# Editing an antibody Fv against a DUF5615 protein

The target is a DUF5615 domain-containing protein from unclassified Bacteroidota.

Target sequence: MVPVLTDENLSGPIIQAIQQSEADLDLVRVQDIGLMGADDRRLLEWAAEQDRVLLTHDRETVPHFAYERIRRGEEVIGVVVIDDQVAPGQIVPKILSLIVQKDMDQFNNRVFFLSG

Starting Fv, with heavy chain (HC) and light chain (LC) each numbered sequentially: VH: QVQLVQSGAEVKKPGSSVKVSCKASGGSFEYHIVGWVRQAPGQGLEWVGSVLLSYGITNYARKFQGRVTITADKSSNIAYMELTSLRFEDTAVYYCARDLNEDEEINLWNFGLYLDVWGQGTTVTVSS VL: QSALTQPPSASGSPGQSVTISCTGTYNDIGAYNYVSWYQQHAGKVPKLMIFEVSKRPSGVPDRFSGSKSGNTASLTVSGLQAEDEADYYCSSKVLEGLEVVFGGGTKLTVL

Computed backbone of the complex, before any changes:
Amino acid sequence: MVPVLTDENLSGPIIQAIQQSEADLDLVRVQDIGLMGADDRRLLEWAAEQDRVLLTHDRETVPHFAYERIRRGEEVIGVVVIDDQVAPGQIVPKILSLIVQKDMDQFNNRVFFLSG
Amino acid sequence: QVQLVQSGAEVKKPGSSVKVSCKASGGSFEYHIVGWVRQAPGQGLEWVGSVLLSYGITNYARKFQGRVTITADKSSNIAYMELTSLRFEDTAVYYCARDLNEDEEINLWNFGLYLDVWGQGTTVTVSS
Amino acid sequence: QSALTQPPSASGSPGQSVTISCTGTYNDIGAYNYVSWYQQHAGKVPKLMIFEVSKRPSGVPDRFSGSKSGNTASLTVSGLQAEDEADYYCSSKVLEGLEVVFGGGTKLTVL
Repeated sequence: MVPVLTDENLSGPIIQAIQQSEADLDLVRVQDIGLMGADDRRLLEWAAEQDRVLLTHDRETVPHFAYERIRRGEEVIGVVVIDDQVAPGQIVPKILSLIVQKDMDQFNNRVFFLSG
Repeated sequence: QVQLVQSGAEVKKPGSSVKVSCKASGGSFEYHIVGWVRQAPGQGLEWVGSVLLSYGITNYARKFQGRVTITADKSSNIAYMELTSLRFEDTAVYYCARDLNEDEEINLWNFGLYLDVWGQGTTVTVSS
Repeated sequence: QSALTQPPSASGSPGQSVTISCTGTYNDIGAYNYVSWYQQHAGKVPKLMIFEVSKRPSGVPDRFSGSKSGNTASLTVSGLQAEDEADYYCSSKVLEGLEVVFGGGTKLTVL
């Protein structure tokens, strides 16, 4: 399983369901590391420094800043954009399938979009 | 089966502009990069630029910077390439192409690299 | 000018193997695995034959293979057939930025 960072806007029910299903998952929340309110550039930077895939509901700004990092020759470990209009019971299995089945190098420089 | 359908041939005078369209038929561009490649008569392939359609993010070859604008209309599933200040040497077939990619995934490093589905080409002739 | 150098022509007899080279620099070939190859028959649109140095899209015969050593990528066409007669272009990304470059092309003739 790949280590993850969740941004502050990721649904609490989704995080709870992930942790209940995969107790051994290395999951860090932005709230837990004192980066609440940090802009998406800082989150992407921190995720790259810590070799973490970023989980987010932000399909607009985060992918744009991820592209800008790549343009500067900087690293993006990976981003998973989760549709915030899909119930946790439908989307959590898809998140887990992605995180469990893929290796770190399959996430590198990629943005995945998960929807119902 | 996705197909890319481009606008028809254009004959233009030097100094004018051309805008070529590229529409996906039987599929979409939503998570794809659309690349624009040209081929002058008897010459090789030349990359003009690319757009990530869902976000309107563009990258242009340095040679065309300042003369080319690549845009996208997500609602209509159409990409456009506009080339201004046309010169005789801009006479070429202009292709649009969609990258090789999984539907709900973007590879940020593949920006225009692996062009899998090609449009039929649009001949632009610049003559005085 | 193309940043990638290909021989202008190559030839082989039916059933033989032909290798087409694509030489660049560390910044466009050597550093990463971005090389792709395109086939273009006369009067037709290009077709992607190889991506990520050595991977084939679905529908491309396994007699087309790609490799890389140092700053040189190679396309090998084995079991050469008459329909392999076409122009072949290598392509890669320049390491700095996201600019895409093509080689000058190689005309493959089947004798």

All structures and outcomes here are model predictions, and none has been tested by experiment.

## Candidate 1: L to W at HC position 108

HC L108, in CDR-H3, rests against target A66, Y67, I70, N109 and V111, and shares a backbone hydrogen bond with N109. In the model, the edit to W seems to diminish affinity greatly.

No reliable pose emerges. Leucine is closely surrounded here, so the much larger indole probably does not fit.

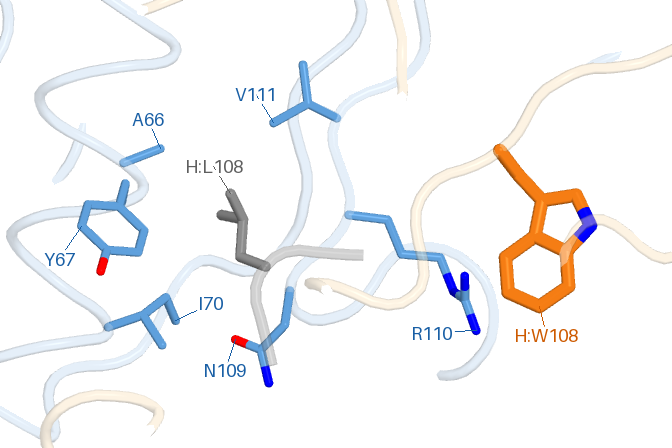
HC L to W at position 108, overlaid on the earlier pose, with the old side chain gray, the new one orange, and target A66, Y67, I70, N109, R110 and V111 blue. Dashes in these pictures mark polar contacts in a single prediction; only those that persist from model to model count as bonds in the text.

## Candidate 2: E to L at HC position 104

HC E104, in CDR-H3, pairs its backbone with that of F113 on a target strand. Per the model, the edit to L probably impairs recognition severely.

The binder cannot be placed with confidence. Leucine has the same backbone groups, so the original contact does not explain the loss.

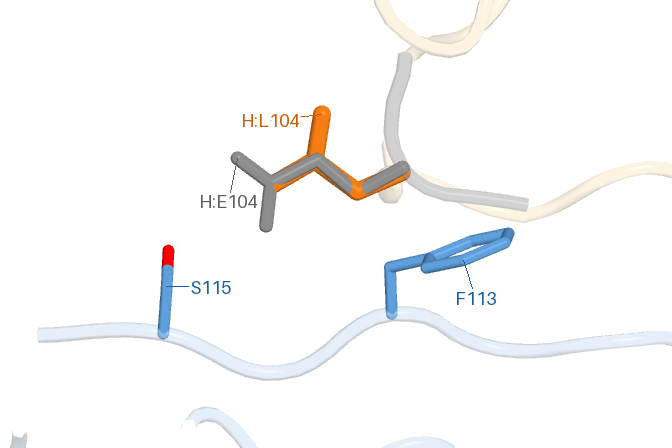
HC E to L at position 104, beside target F113 and S115.

## Candidate 3: Y to N at HC position 55

HC Y55, in CDR-H2, hydrogen-bonds to the backbone of target R59 and lies against R59, P63 and F113. The edit to N is expected to leave the binder holding the target less tightly.

The new pose is uncertain. Asparagine can donate a hydrogen bond, but probably lacks the reach and surface of the ring.

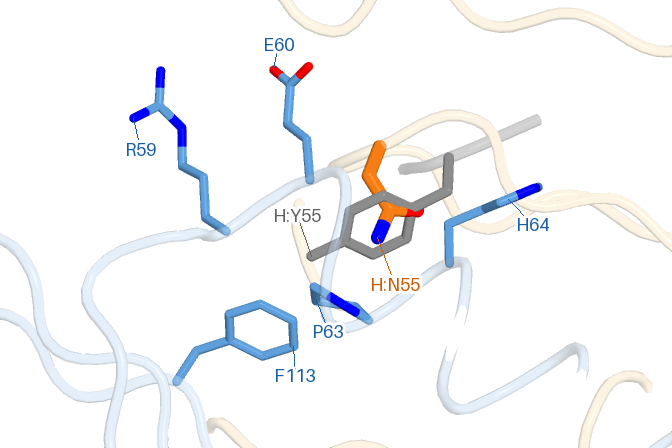
HC Y to N at position 55, with target R59, E60, P63, H64 and F113.

## Candidate 4: F to G at HC position 111

HC F111, in CDR-H3, touches Y67 on a target helix. With G in its place, the candidate is predicted to be a far looser binder than the current lead.

No dependable complex results. Glycine removes the ring and frees the backbone, which may cost both the contact and the loop's shape.

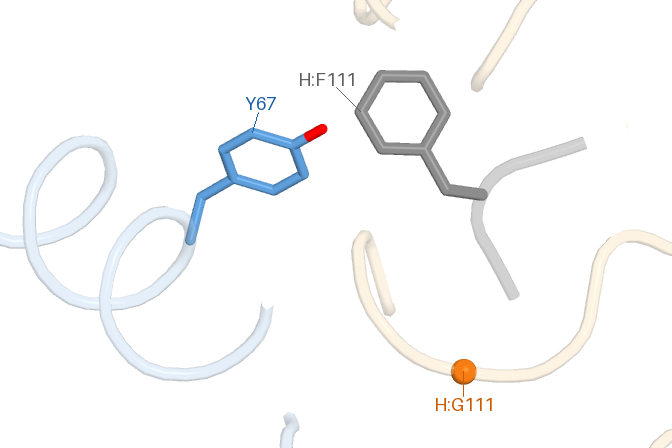
HC F to G at position 111, overlaid on the earlier pose near target Y67.

## Candidate 5: E to K at HC position 104

The edit to K reverses the charge of HC E104, the backbone partner of target F113. Computation predicts roughly unchanged binding, and the starting design remains the current lead.

HC K104 keeps the backbone bond and adds a hydrogen bond to target S115. Negative charge therefore seems dispensable. Unlike leucine, both glutamate and lysine are long and end in a polar group, which may be what matters.

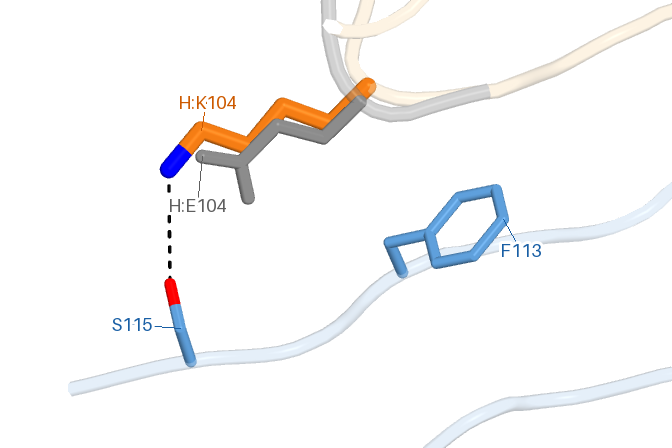
HC E to K at position 104, beside target F113 and S115.

## Candidate 6: E to Q at HC position 105

HC E105, in CDR-H3, forms a salt bridge with target R110 and leans on target F112. The edit to Q seems to diminish predicted affinity sharply.

The model settles on no clear pose. Glutamine has nearly the same shape but no charge, which points to the salt bridge as the important feature. Neighbouring glutamates can evidently do quite different jobs.

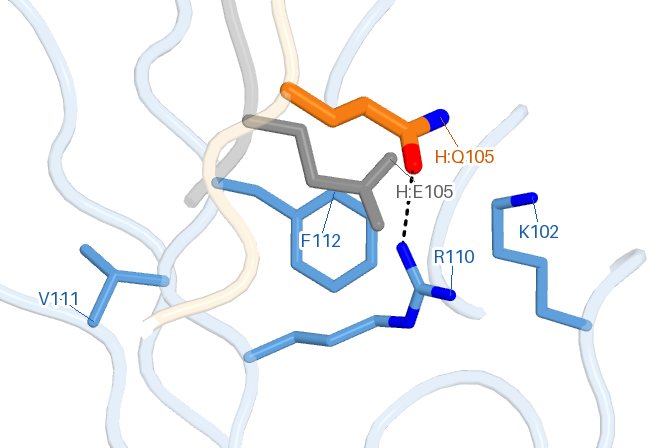
HC E to Q at position 105, with target K102, R110, V111 and F112.

## Candidate 7: Y to K at HC position 55

HC Y55 covers target R59, P63 and F113 while bonding to the R59 backbone. Per the model, the edit to K probably impairs recognition greatly.

There is no trustworthy pose to inspect. Lysine offers no flat packing face, and its positive charge may be unwelcome beside target R59.

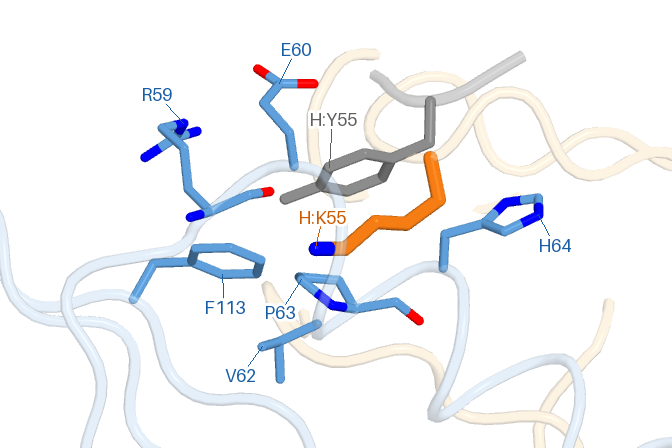
HC Y to K at position 55, overlaid on the earlier pose with target R59, E60, V62, P63, H64 and F113.

## Candidate 8: G to E at LC position 97

LC G97, in CDR-L3, makes no lasting contact with the target. The edit to E is expected to leave the binder holding on more tightly, and it carries forward in the current lead.

LC E97 has no consistent target contact either, but a hydrogen bond appears between the backbone of HC T58 and target R71. The benefit may be indirect, through loop shape or electrostatics, though the contacts do not establish how.

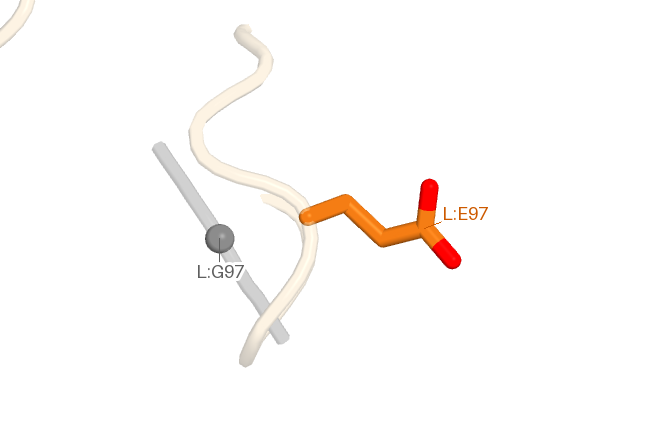
LC G to E at position 97, with the old binder overlaid on the new pose and no target residue near enough to draw.

## Candidate 9: E to G at HC position 104

In the current lead, HC E104 rests against target F113 as well as bonding to its backbone. With G here, the candidate is modelled as a much looser binder.

HC G104 only grazes target F113. HC T58 loses its bond to target R71, and HC L108 loses contact with target V76 and N109. Glycine's flexibility probably loosens the strand pairing, with effects that spread across the interface.

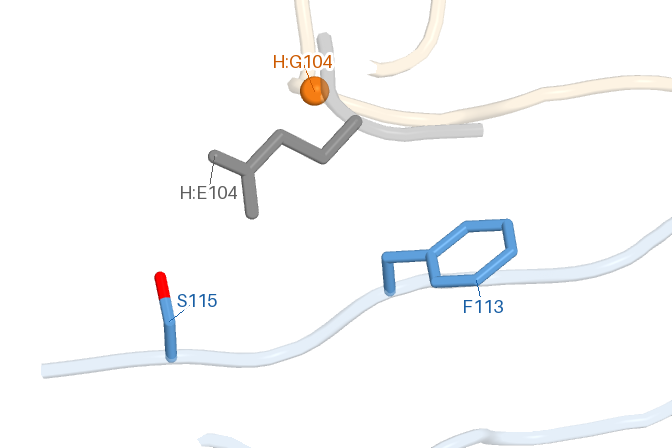
HC E to G at position 104, beside target F113 and S115.

## Candidate 10: E to Y at LC position 52

LC E52, in CDR-L2, makes only marginal contact with target R110. Computation predicts that the edit to Y weakens binding.

LC Y52 finds no stable partner on the target. Opposite charges attract without close packing, so the glutamate may help simply by lying near target R110.

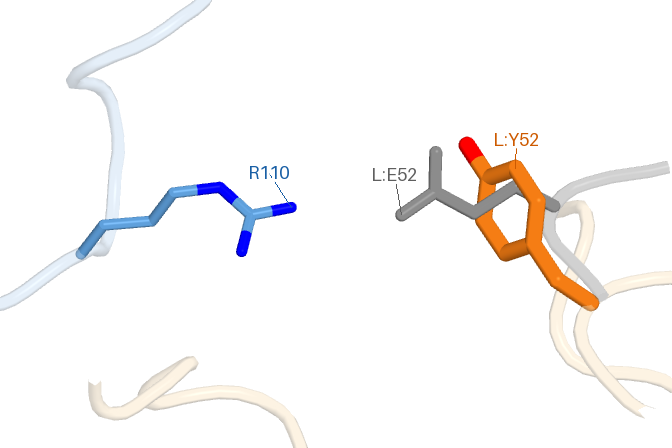
LC E to Y at position 52, near target R110.

## Candidate 11: Y to F at HC position 31

HC Y31, in CDR-H1, hydrogen-bonds to target R59 and sits against target F113. The edit to F seems to enhance modelled affinity, and it joins LC E97 in the current lead.

HC F31 keeps the ring contact and gives up the hydrogen bond, while HC E104 stops packing against target F113. These losses do not explain a gain. Possibly the hydroxyl's bond does not repay the cost of removing it from water.

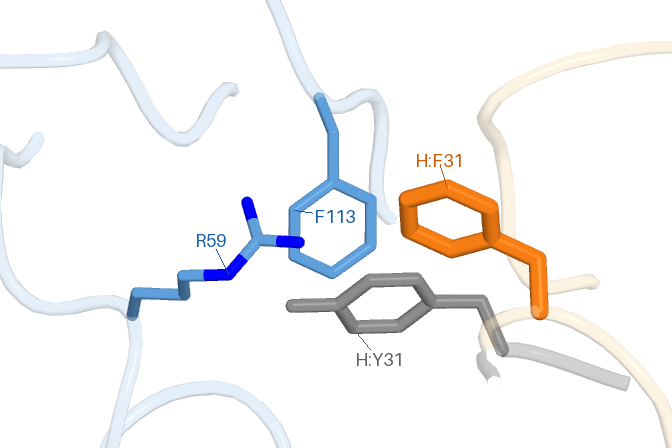
HC Y to F at position 31, with target R59 and F113.

## Candidate 12: Y to F at HC position 55

In the current lead, HC Y55 bonds to the backbone of target R59 and touches target P63. Per the model, the edit to F probably impairs recognition severely.

HC F55 lies against target R59 and F113 without a hydrogen bond, and HC L108 loses target V76 and N109. This hydroxyl probably anchors the ring. The same chemical edit can thus have opposite effects at two positions.

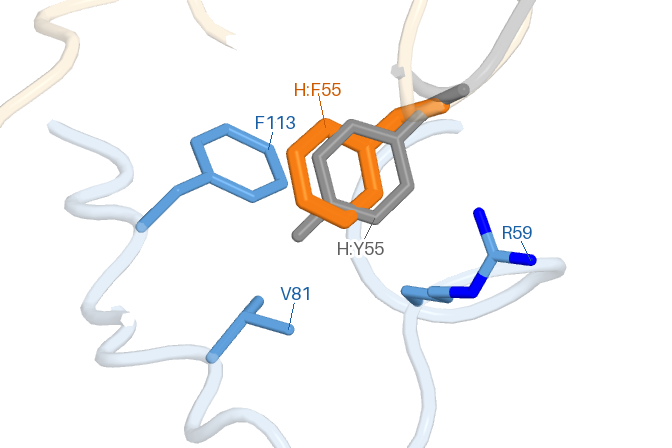
HC Y to F at position 55, with the old binder overlaid on the new pose near target R59, V81 and F113.

## Candidate 13: F to L at HC position 31

HC F31 meets the ring of target F113. The edit to L is expected to leave the binder attached far less tightly.

The model gives no convincing placement. Since tyrosine and phenylalanine both serve here, the contact probably needs an aromatic ring's reach and flat face, beyond simple hydrophobicity.

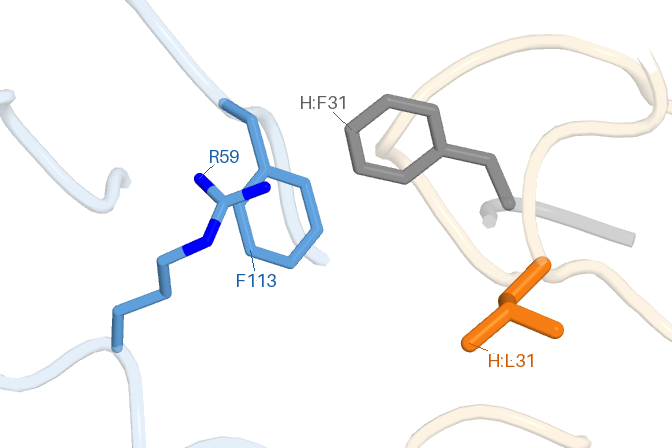
HC F to L at position 31, overlaid on the earlier pose with target R59 and F113.

## Candidate 14: E to L at HC position 104

HC E104 still pairs with the backbone of target F113, and the edit to L now comes in a design carrying LC E97 and HC F31. The result is predicted to be a far looser binder than the current lead.

HC L104 retains the backbone bond, so the contacts leave the drop unexplained. A preference for a long, polar side chain would fit all the residues tried here.

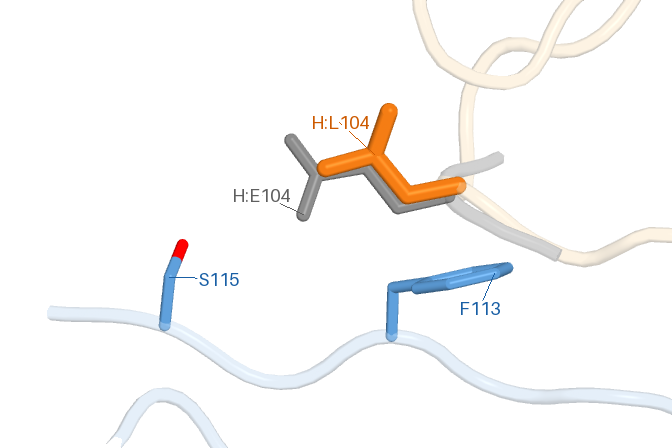
HC E to L at position 104, with target F113 and S115.

## Candidate 15: Y to W at HC position 55

The edit to W enlarges the ring of HC Y55, which touches target P63 and bonds to the target R59 backbone. Computation predicts stronger binding, and this candidate becomes the current lead.

HC W55 keeps the hydrogen bond and spreads over target R59, P63, H64 and F113. HC I57 gains contact with target P63, and HC I106 with target P63 and Y67. Indole probably suits this site because it combines a broad aromatic face with an NH donor. Asparagine and lysine lack the ring, and phenylalanine lacks the donor.

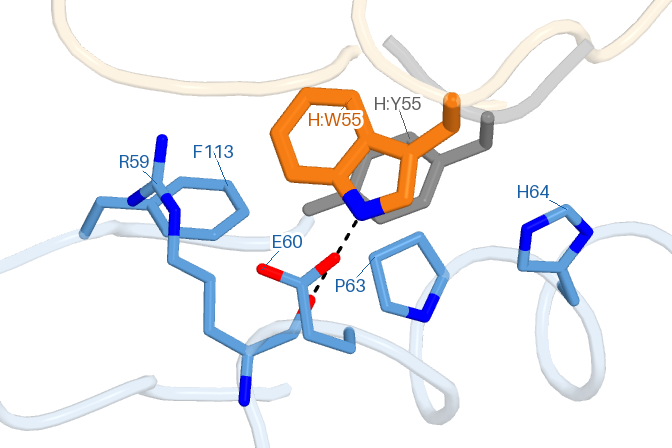
HC Y to W at position 55, with target R59, E60, P63, H64 and F113.

## Candidate 16: N to E at HC position 107

HC N107, in CDR-H3, rests against target R110. The edit to E seems to diminish computed affinity greatly.

HC E107 forms no salt bridge with that arginine. Its backbone instead bonds to that of target F113, the partner of HC E104 in the current lead, suggesting that the loop has slipped along the target strand.

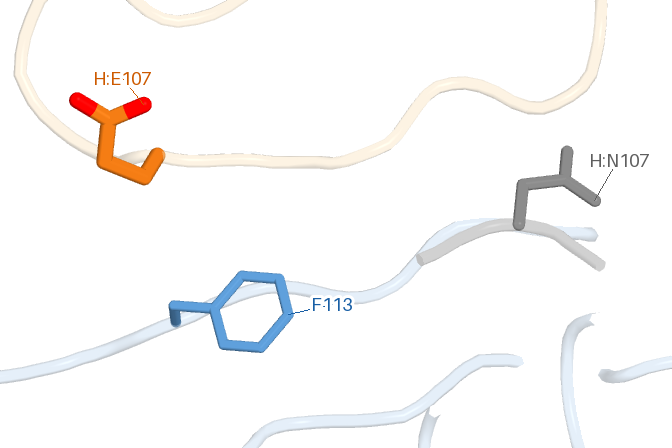
HC N to E at position 107, with the old binder overlaid on the new pose beside target F113.

## The final design

Candidate 15 is the best design overall and is predicted to bind far better than the start. It carries G to E at LC position 97, Y to F at HC position 31 and Y to W at HC position 55.

Final sequence: VH: QVQLVQSGAEVKKPGSSVKVSCKASGGSFEFHIVGWVRQAPGQGLEWVGSVLLSWGITNYARKFQGRVTITADKSSNIAYMELTSLRFEDTAVYYCARDLNEDEEINLWNFGLYLDVWGQGTTVTVSS VL: QSALTQPPSASGSPGQSVTISCTGTYNDIGAYNYVSWYQQHAGKVPKLMIFEVSKRPSGVPDRFSGSKSGNTASLTVSGLQAEDEADYYCSSKVLEELEVVFGGGTKLTVL

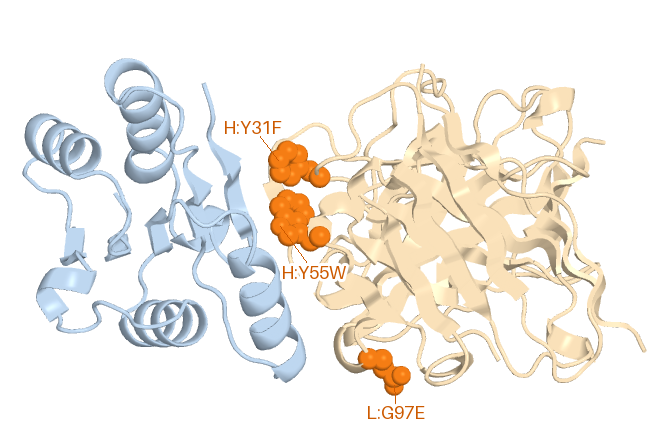
The whole final complex, with the target pale blue, the binder pale orange and the side chains that differ from the start as orange spheres.

## What this target wants from a binder

The predictions favor a CDR-H3 that runs along the target strand, with HC positions 104, 106 and 108 making backbone bonds to target F113, V111 and N109. Among the residues tried, they prefer a long polar side chain at HC 104, a negative charge at HC 105 facing target R110, and asparagine at HC 107. They also favor leucine at HC 108, between the target's helix and strand, and keeping phenylalanine at HC 111, although it makes no steady target contact in the final complex.

Elsewhere, the predictions favor a plain aromatic ring at HC 31 against target F113, and a large aromatic donor at HC 55 reaching the target R59 backbone. Glutamate is preferred at LC 52 and LC 97 despite little or no direct contact.

They argue against glycine at HC 104 or 111, leucine at HC 31 or 104, a neutralized HC 105, glutamate at HC 107, tryptophan's bulk at HC 108, and losing either the ring or the donor at HC 55.